# Editing a minibinder against a metal-sulfur cluster assembly factor

The target is a metal-sulfur cluster assembly factor from Verrucomicrobiota.

Target sequence: MIREEALWEALRRVVDPELGCNIVDLGLVYELECREDRVRVHMTTTNPGCPLEGVLVAGAQQALLSVPGVTEAEVIVVHDPPWHPGLVRPEGWSDLHARD

Starting binder: SRRRRRLRRIRRIIIEVFMEIWRETGEASEEDFERFLRKLERKGVPPEIIRKFRKLFKEYKEKYGDSESPKSFFHLLLLVVFKILRFLRKRAQ

In silico complex, binder last:
């Protein structure tokens, strides 16, 4: 049985190379579905048509496949609704979790 | 450390002002960038950080502004903001 939390943890390892922040904390992951051993993700990018889309898709797919029990992972890029910075989670700004 | 706390405060100011500007505007303009910087200055962000914003924004405008898929003002500002936040995070370490 695949743990949904493990899928989210894996996706947090995927970093947007322009912004230096993981795709979950940037609010780029719109949907995550898991049925048996198959996972489907709908995600976006901060700039449609960016050459880095392929890098992010490949990274997300590889991260999902690293989760025990996952045999197939489909990553679908969508641009509706358009991404905006209001979707960035507090953790995505990185300094909200910094402690003394 | 006191230095680490001060740098963390500066980063929080940058985020707060960036989100404020985004909520108030919907289009790219140089006026919005200058308003962003003036708000940072009023909140006590040091001049060297303000200069770094100006330098990086100019560099990113030149790098991305002439492509067939030019980045919007907000995307350029977003790139600069994240770059400076990472810079300040590293200096706090």
């Amino acid at each position: 049985m695949i743990r949904e939390e493990a899928l989210w943890e894996a996706l947090r390892r995927v970093v947007d190379p322009e912004l230096g922040c993981n795709i979950v904390d940037l609010g780029l992951v719109y949907e995550l579905e898991c049925r048996e051993d198959r996972v489907r993700v709908h995600m976006t990018t901060t700039n449609p048509g960016c050459p880095l889309e392929g890098v992010l898709v490949a990274g997300a797919q590889q991260a999902l496949l690293s989760v025990p029990g996952v045999t197939e992972a489909e990553v679908i890029v969508v641009h509706d609704p358009p991404w905006h910075p209001g979707l960035v989670r507090p953790e995505g700004w990185s300094d909200l979790h910094a402690r003394d | 450390s006191r230095r680490r706390r001060r740098l963390r405060r500066i980063r929080r100011i940058i985020i707060e002002v960036f989100m404020e500007i985004w909520r108030e505007t919907g289009e790219a303009s140089e006026e919005d960038f200058e308003r962003f910087l003036r708000k940072l200055e009023r909140k006590g962000v040091p001049p060297e950080i303000i200069r770094k914003f100006r330098k990086l924004f100019k560099e990113y405008k030149e790098k991305y502004g002439d492509s067939e898929s030019p980045k919007s003002f907000f995307h350029l500002l977003l790139l600069v903001v994240f770059k400076i936040l990472r810079f300040l995070r590293k200096r706090a370490q």

All structures and binding effects here are computed rather than measured, and may be mistaken.

## 1. Binder position 79

Problem: What does phenylalanine in place of Leu79 do to predicted affinity?

Solution: It lowers it, so the starting design remains the running best. Leucine rests against target Glu18 and Leu19, while phenylalanine keeps only Glu18. A rigid ring probably fits this spot poorly.

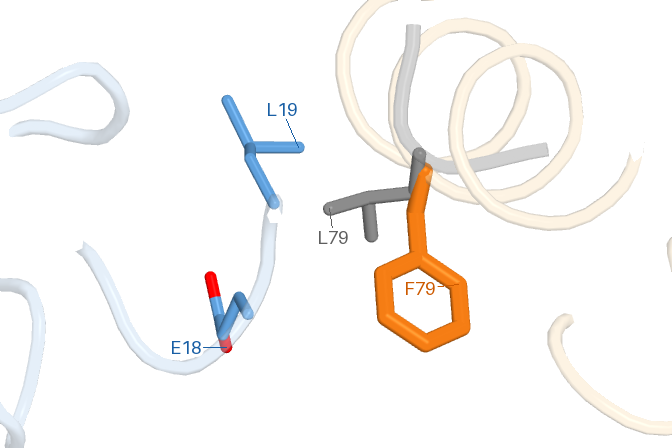
Phenylalanine (orange) in place of Leu79 (gray), with target Glu18 and Leu19 (blue). Here and below, any dashes link polar atoms that lie close in one sampled model; a bond that most other predictions lack is treated as absent in the text.

## 2. Binder position 19

Problem: With alanine in place of Met19, is the variant predicted to bind less well than the running best?

Solution: Yes, far less well, and it is dropped. From helix 1, methionine covers target Pro85 and Trp93. Alanine only grazes Trp93, and binder Trp22 loses target His84 and Gly86. This greasy patch seems to need a longer side chain.

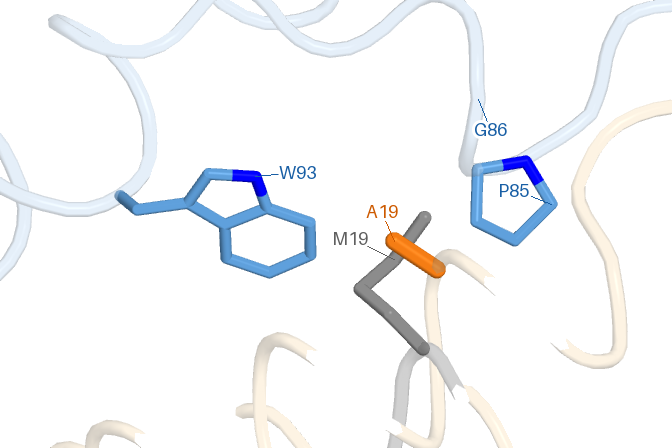
Alanine in place of Met19, with target Pro85, Gly86 and Trp93.

## 3. Binder positions 78, 86 and 89

Problem: With isoleucine in place of Leu78, phenylalanine in place of Arg86 and valine in place of Arg89, is the binder expected to attach better?

Solution: No, far less well, and it is discarded. No reliable complex emerges. Previously, Leu78 lay against target Leu19 and Trp83, and Arg86 hydrogen-bonded to that leucine's backbone, which phenylalanine's ring cannot do. No edit can be blamed individually.

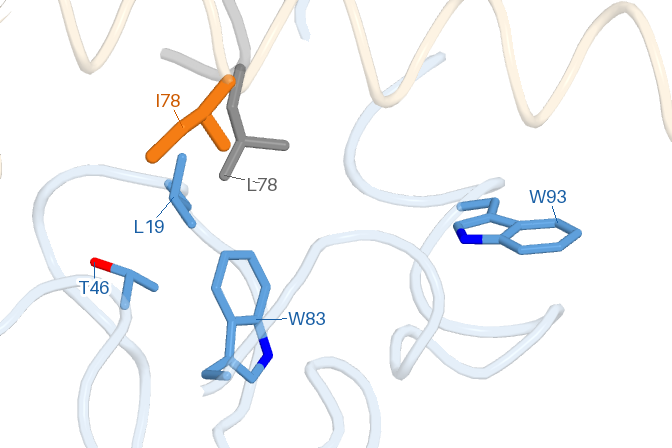
Isoleucine in place of Leu78, with target Leu19, Thr46, Trp83 and Trp93.

## 4. Binder positions 64 and 86

Problem: Do valine in place of Tyr64 and leucine in place of Arg86 make a weaker predicted binder?

Solution: Yes, weaker, so neither stays. Position 64 makes no lasting contact either way. Leucine meets target Leu96 but gives up the hydrogen bond to target Leu19's backbone, the likelier cost.

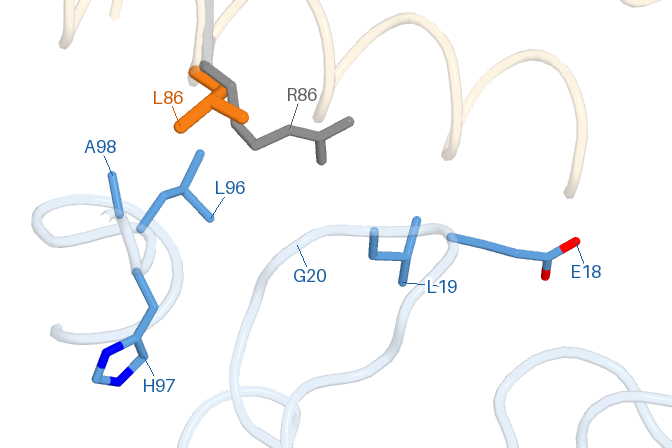
Leucine in place of Arg86, with target residues including Leu19, Gly20 and Leu96.

## 5. Binder position 75

Problem: Is it correct that serine in place of His75 outperforms the running best in predicted binding?

Solution: Incorrect; it falls far behind and is dropped. Histidine, on helix 4, hydrogen-bonds to target Thr46 and touches Asn47. Serine leaves the binder's placement uncertain, perhaps because a shorter side chain anchors it less well.

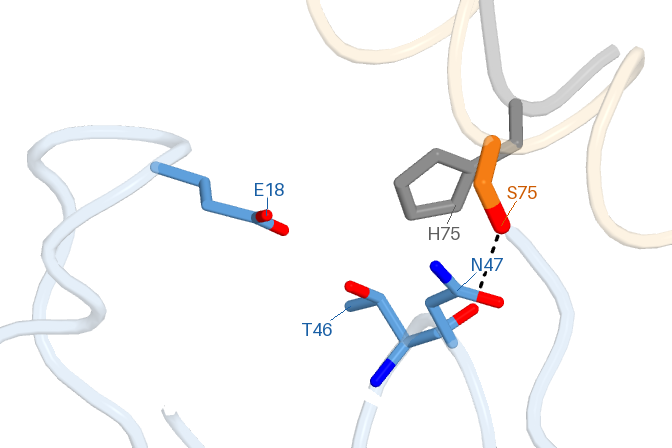
Serine in place of His75, with target Glu18, Thr46 and Asn47.

## 6. Binder positions 11, 12, 18 and 86

Problem: What do leucine in place of Arg11, lysine in place of Arg12, methionine in place of Phe18 and glutamate in place of Arg86 do to predicted affinity?

Solution: They lower it, and none stays. Leu11 gains target Trp93, Met18 keeps phenylalanine's partners, and position 12 remains uninvolved. Glu86 loses the backbone hydrogen bond, as leucine did, making it a plausible culprit.

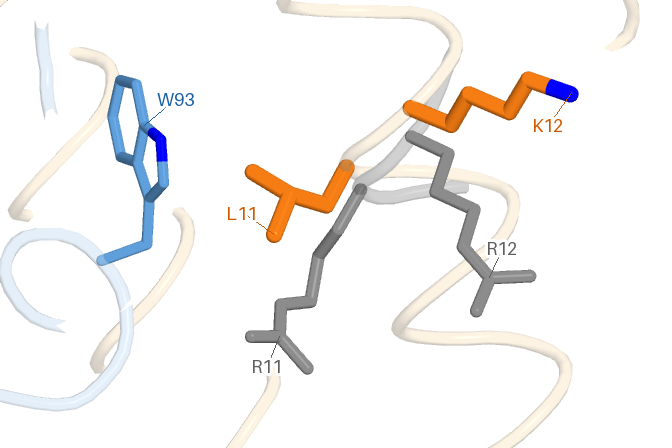
Leucine in place of Arg11 and lysine in place of Arg12, with target Trp93 and the old binder overlaid on the new pose.

## 7. Binder positions 8, 12 and 82

Problem: With lysine in place of Arg8, glutamate in place of Arg12 and leucine in place of Phe82, is predicted binding poorer?

Solution: Yes, much poorer, and the variant is dropped. No dependable pose appears. Arg8 paired with target Asp100, and Phe82 sat among target Leu19, Leu26 and Trp93, a hydrophobic cluster that leucine may underfill.

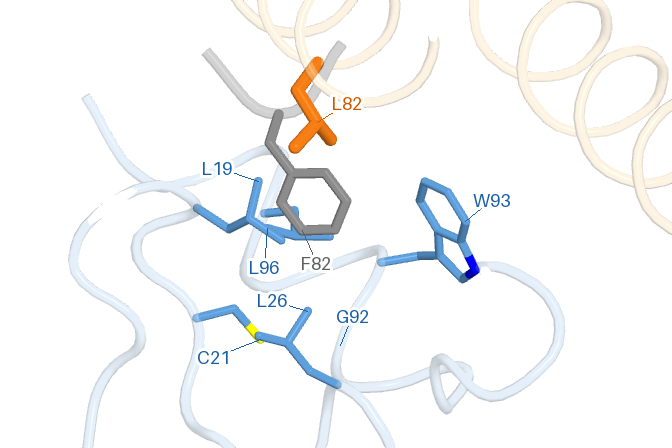
Leucine in place of Phe82, with target residues including Leu19, Leu26 and Trp93.

## 8. Binder positions 12, 19, 75 and 78

Problem: Do methionine in place of Arg12, tryptophan in place of Met19, arginine in place of His75 and serine in place of Leu78 improve predicted attachment?

Solution: No, they weaken it greatly and are discarded. The model finds no convincing placement. Met19, His75 and Leu78 all touched the target, so their effects cannot be separated.

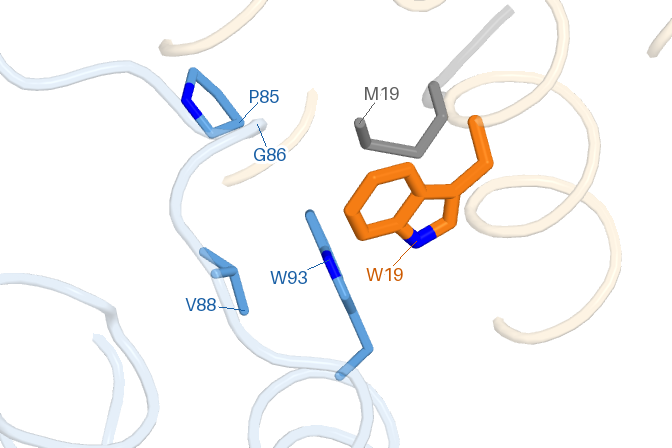
Tryptophan in place of Met19, with target Pro85, Gly86, Val88 and Trp93.

## 9. Binder position 64

Problem: Does arginine in place of Tyr64 make a weaker predicted binder?

Solution: No, a stronger one, which becomes the running best. Tyrosine, on helix 3, had no steady partner, while arginine brushes target Glu18 and Asn47. Positive charge near the glutamate may help. Binder Arg11 also gains a salt bridge to target Asp95, though binder Lys71 loses its bridge to Glu18.

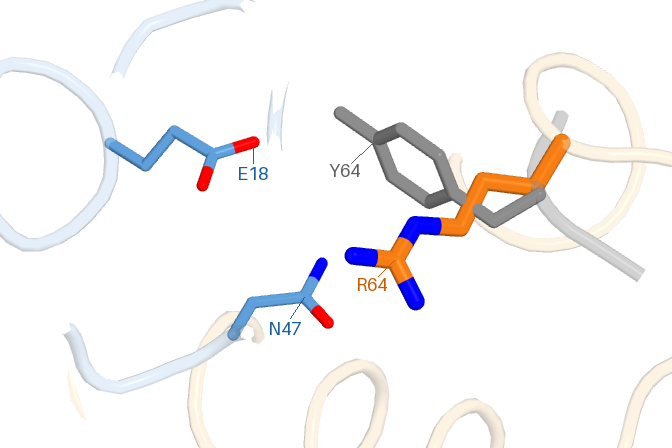
Arginine in place of Tyr64, with target Glu18 and Asn47.

## 10. Binder positions 12, 74, 75 and 82

Problem: Is it correct that glutamate in place of Arg12, tryptophan in place of Phe74, serine in place of His75 and alanine in place of Phe82 improve predicted binding?

Solution: Incorrect; the variant underperforms and is dropped. Trp74 keeps target Pro85. Ser75 touches target Thr46 without the hydrogen bond, and Ala82 largely vacates the hydrophobic cluster. Both losses probably hurt, though the contacts don't explain why serine alone did more damage.

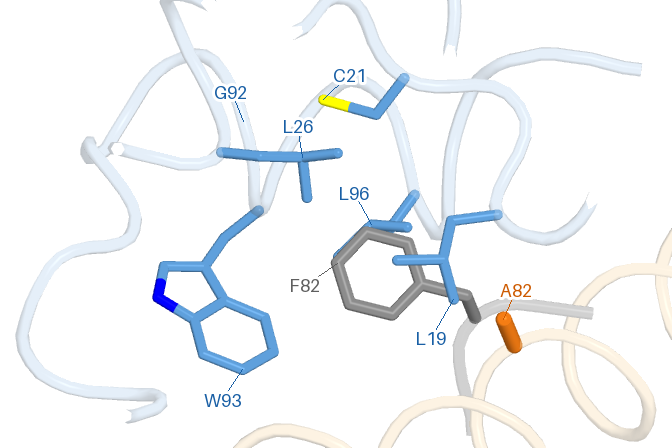
Alanine in place of Phe82, with target residues including Leu19, Cys21, Leu26 and Trp93.

## 11. Binder positions 31, 64 and 74

Problem: What do glycine in place of Glu31, lysine in place of Arg64 and glutamine in place of Phe74 do to predicted affinity?

Solution: Nothing meaningful, so the running best stands. Lys64 forms a salt bridge with target Glu18, Gln74 lets go of target Pro85, and position 31 stays uninvolved. Gains and losses may cancel.

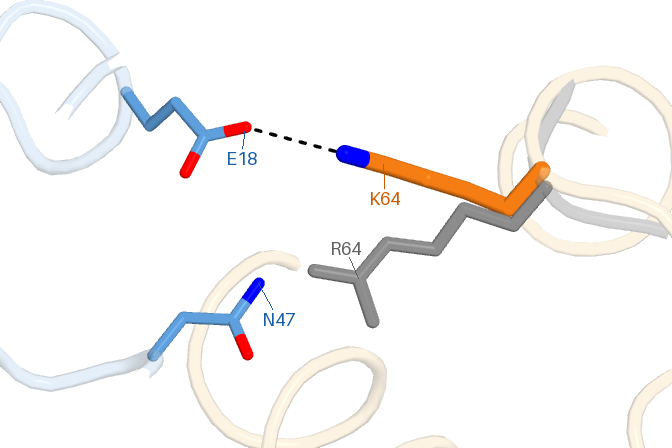
Lysine in place of Arg64, with target Glu18 and Asn47.

## 12. Binder positions 15, 19, 30 and 74

Problem: With proline in place of Ile15, leucine in place of Met19, proline in place of Glu30 and glutamine in place of Phe74, is predicted binding poorer?

Solution: No, it is better, and all four carry forward. On the target, the binder's Pro15 keeps Trp93, its Leu19 keeps Pro85 and Trp93, and its Gln74 keeps Pro85. Pro30 has no steady partner. Binder Leu78 and Arg89 newly reach target Trp93 and Asp95, respectively, suggesting a snugger fit that no single edit can claim.

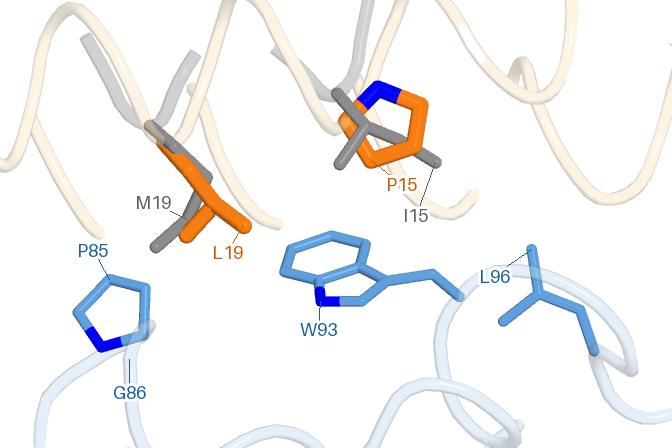
Leucine in place of Met19 and proline in place of Ile15, with target Pro85, Gly86, Trp93 and Leu96.

## 13. Binder positions 11, 19, 79 and 82

Problem: With tyrosine in place of Arg11, aspartate in place of Leu19, histidine in place of Leu79 and tryptophan in place of Phe82, is the binder expected to attach better?

Solution: No, far less well, and none stays. The pose shifts. Asp19, His79 and Trp82 all form new hydrogen bonds, but Asp19 abandons target Trp93, His79 leaves target Leu19, and Tyr11 loses the bond to target Ser94's backbone. The new bonds apparently cannot repay these losses.

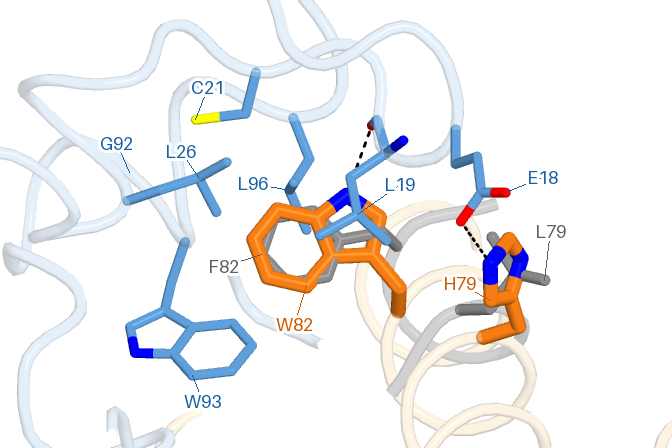
Tryptophan in place of Phe82 and histidine in place of Leu79, with target residues including Glu18, Leu19 and Trp93.

## 14. Binder positions 19, 82 and 86

Problem: Do tryptophan in place of Leu19, methionine in place of Phe82 and isoleucine in place of Arg86 make a weaker predicted binder?

Solution: Yes, far weaker, so they are dropped. Trp19 trades target Trp93 for His84 and Gly86. Met82 keeps only Trp93 from its cluster, and Ile86 loses the backbone hydrogen bond. Hydrophobicity seems insufficient without the matching shape.

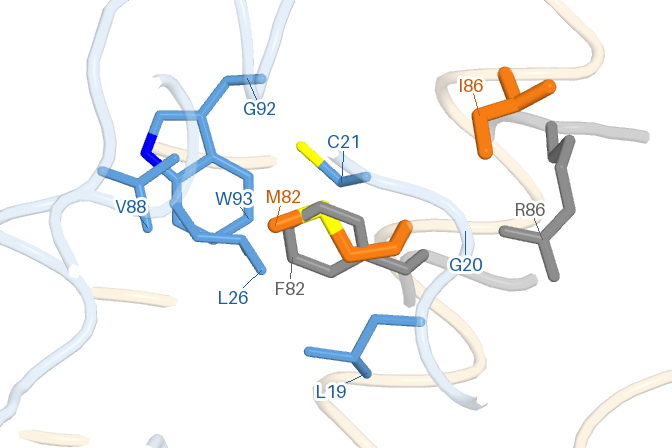
Methionine in place of Phe82 and isoleucine in place of Arg86, with target residues including Leu19, Leu26 and Trp93.

## 15. Binder positions 78 and 79

Problem: Is it correct that phenylalanine in place of Leu78 and lysine in place of Leu79 improve predicted binding?

Solution: Incorrect; the variant badly underperforms and is discarded. Phe78 adds target Leu26, Pro85 and Val88, and Lys79 forms a salt bridge with target Glu18. These apparent gains leave the result unexplained, although crowding or a partly buried charge could contribute.

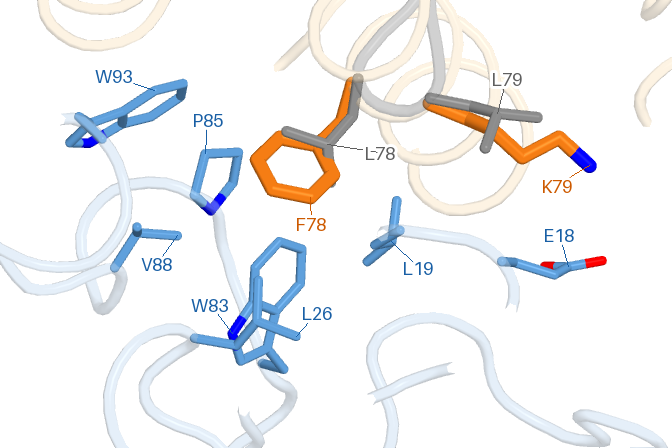
Phenylalanine in place of Leu78 and lysine in place of Leu79, with target residues including Glu18, Leu26, Pro85 and Val88.

## 16. Binder positions 75, 79 and 83

Problem: What do glutamine in place of His75, methionine in place of Leu79 and arginine in place of Lys83 do to predicted affinity?

Solution: They raise it and join the running best. Gln75 keeps the hydrogen bond to target Thr46 and adds another to Glu18. Met79 preserves leucine's contacts, and Arg83 has no steady partner. Glutamine's amide, able to donate and accept hydrogen bonds, is a plausible contributor.

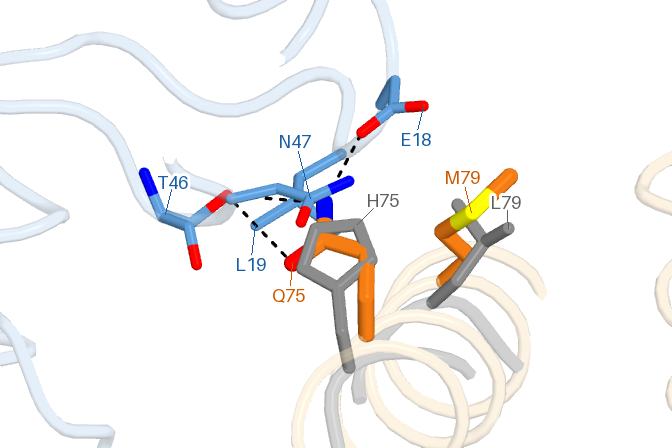
Glutamine in place of His75 and methionine in place of Leu79, with target Glu18, Leu19, Thr46 and Asn47.

## 17. Binder positions 85 and 89

Problem: With glutamate in place of both Leu85 and Arg89, is predicted binding poorer?

Solution: Yes, much poorer, and neither stays. No trustworthy complex forms. Leu85 lay against target Trp93 and Leu96, and Arg89 hydrogen-bonded to target Asp95's backbone. Negative charge likely suits neither the greasy patch nor its acidic neighbors.

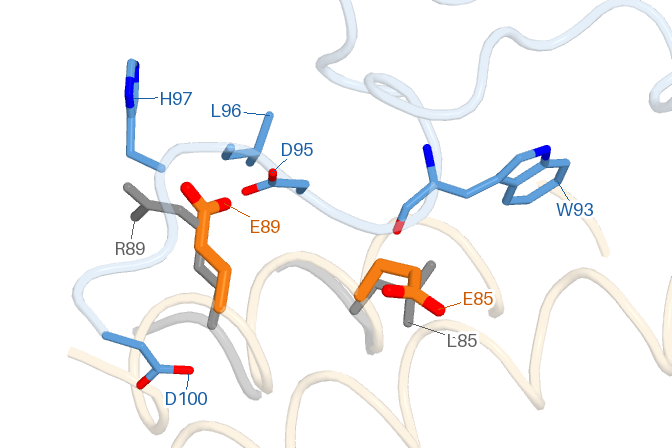
Glutamate in place of Arg89 and Leu85, with target residues including Trp93, Asp95, Leu96 and Asp100.

## 18. Binder positions 10 and 28

Problem: With threonine in place of Ile10 and leucine in place of Ala28, is the binder expected to attach better?

Solution: Yes, better, and both are kept. Neither position steadily touches the target before or after. Binder Lys71 takes over from Arg64 in pairing with target Glu18, but the contacts don't explain the gain.

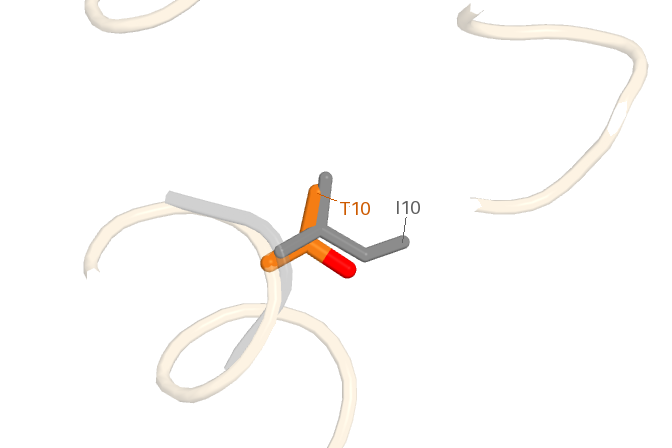
Threonine in place of Ile10, with no target residue near enough to draw.

## What the predictions favor

The overall best combines the edits of variants 9, 12, 16 and 18. It has a confidently modelled interface and is predicted to bind far better than the start.

Final binder: SRRRRRLRRTRRIIPEVFLEIWRETGELSPEDFERFLRKLERKGVPPEIIRKFRKLFKEYKEKRGDSESPKSFQQLLLMVVFRILRFLRKRAQ

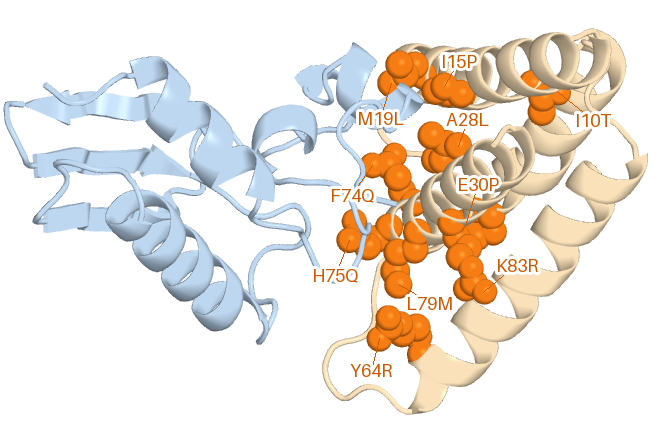
The final complex, with the target pale blue, the binder pale orange and the changed side chains as orange spheres.

The predictions favor a closely fitted hydrophobic core. Binder Phe82 nestles among target Leu19, Cys21, Leu26 and Trp93, with binder Pro15, Leu78 and Leu85 also covering Trp93. Binder position 19 suits leucine or methionine, spanning target Pro85 and Trp93, with binder Phe18 and Trp22 alongside on Pro85. The same two side chains suit position 79, against target Leu19.

Around this core, the models favor long polar side chains. Binder Gln75 hydrogen-bonds to target Glu18 and Thr46, while binder Arg86 and Arg11 reach the backbones of target Leu19 and Ser94. Positive charge suits binder positions 64 and 71 near target Glu18, and position 89 near target Asp95 and Asp100.

The clearest things to avoid, each tested alone, are alanine at binder position 19, serine at 75 and phenylalanine at 79. Combined edits also caution against replacing Phe82 or Arg86, enlarging position 19 or 78, and putting acidic side chains at 19, 85 or 89.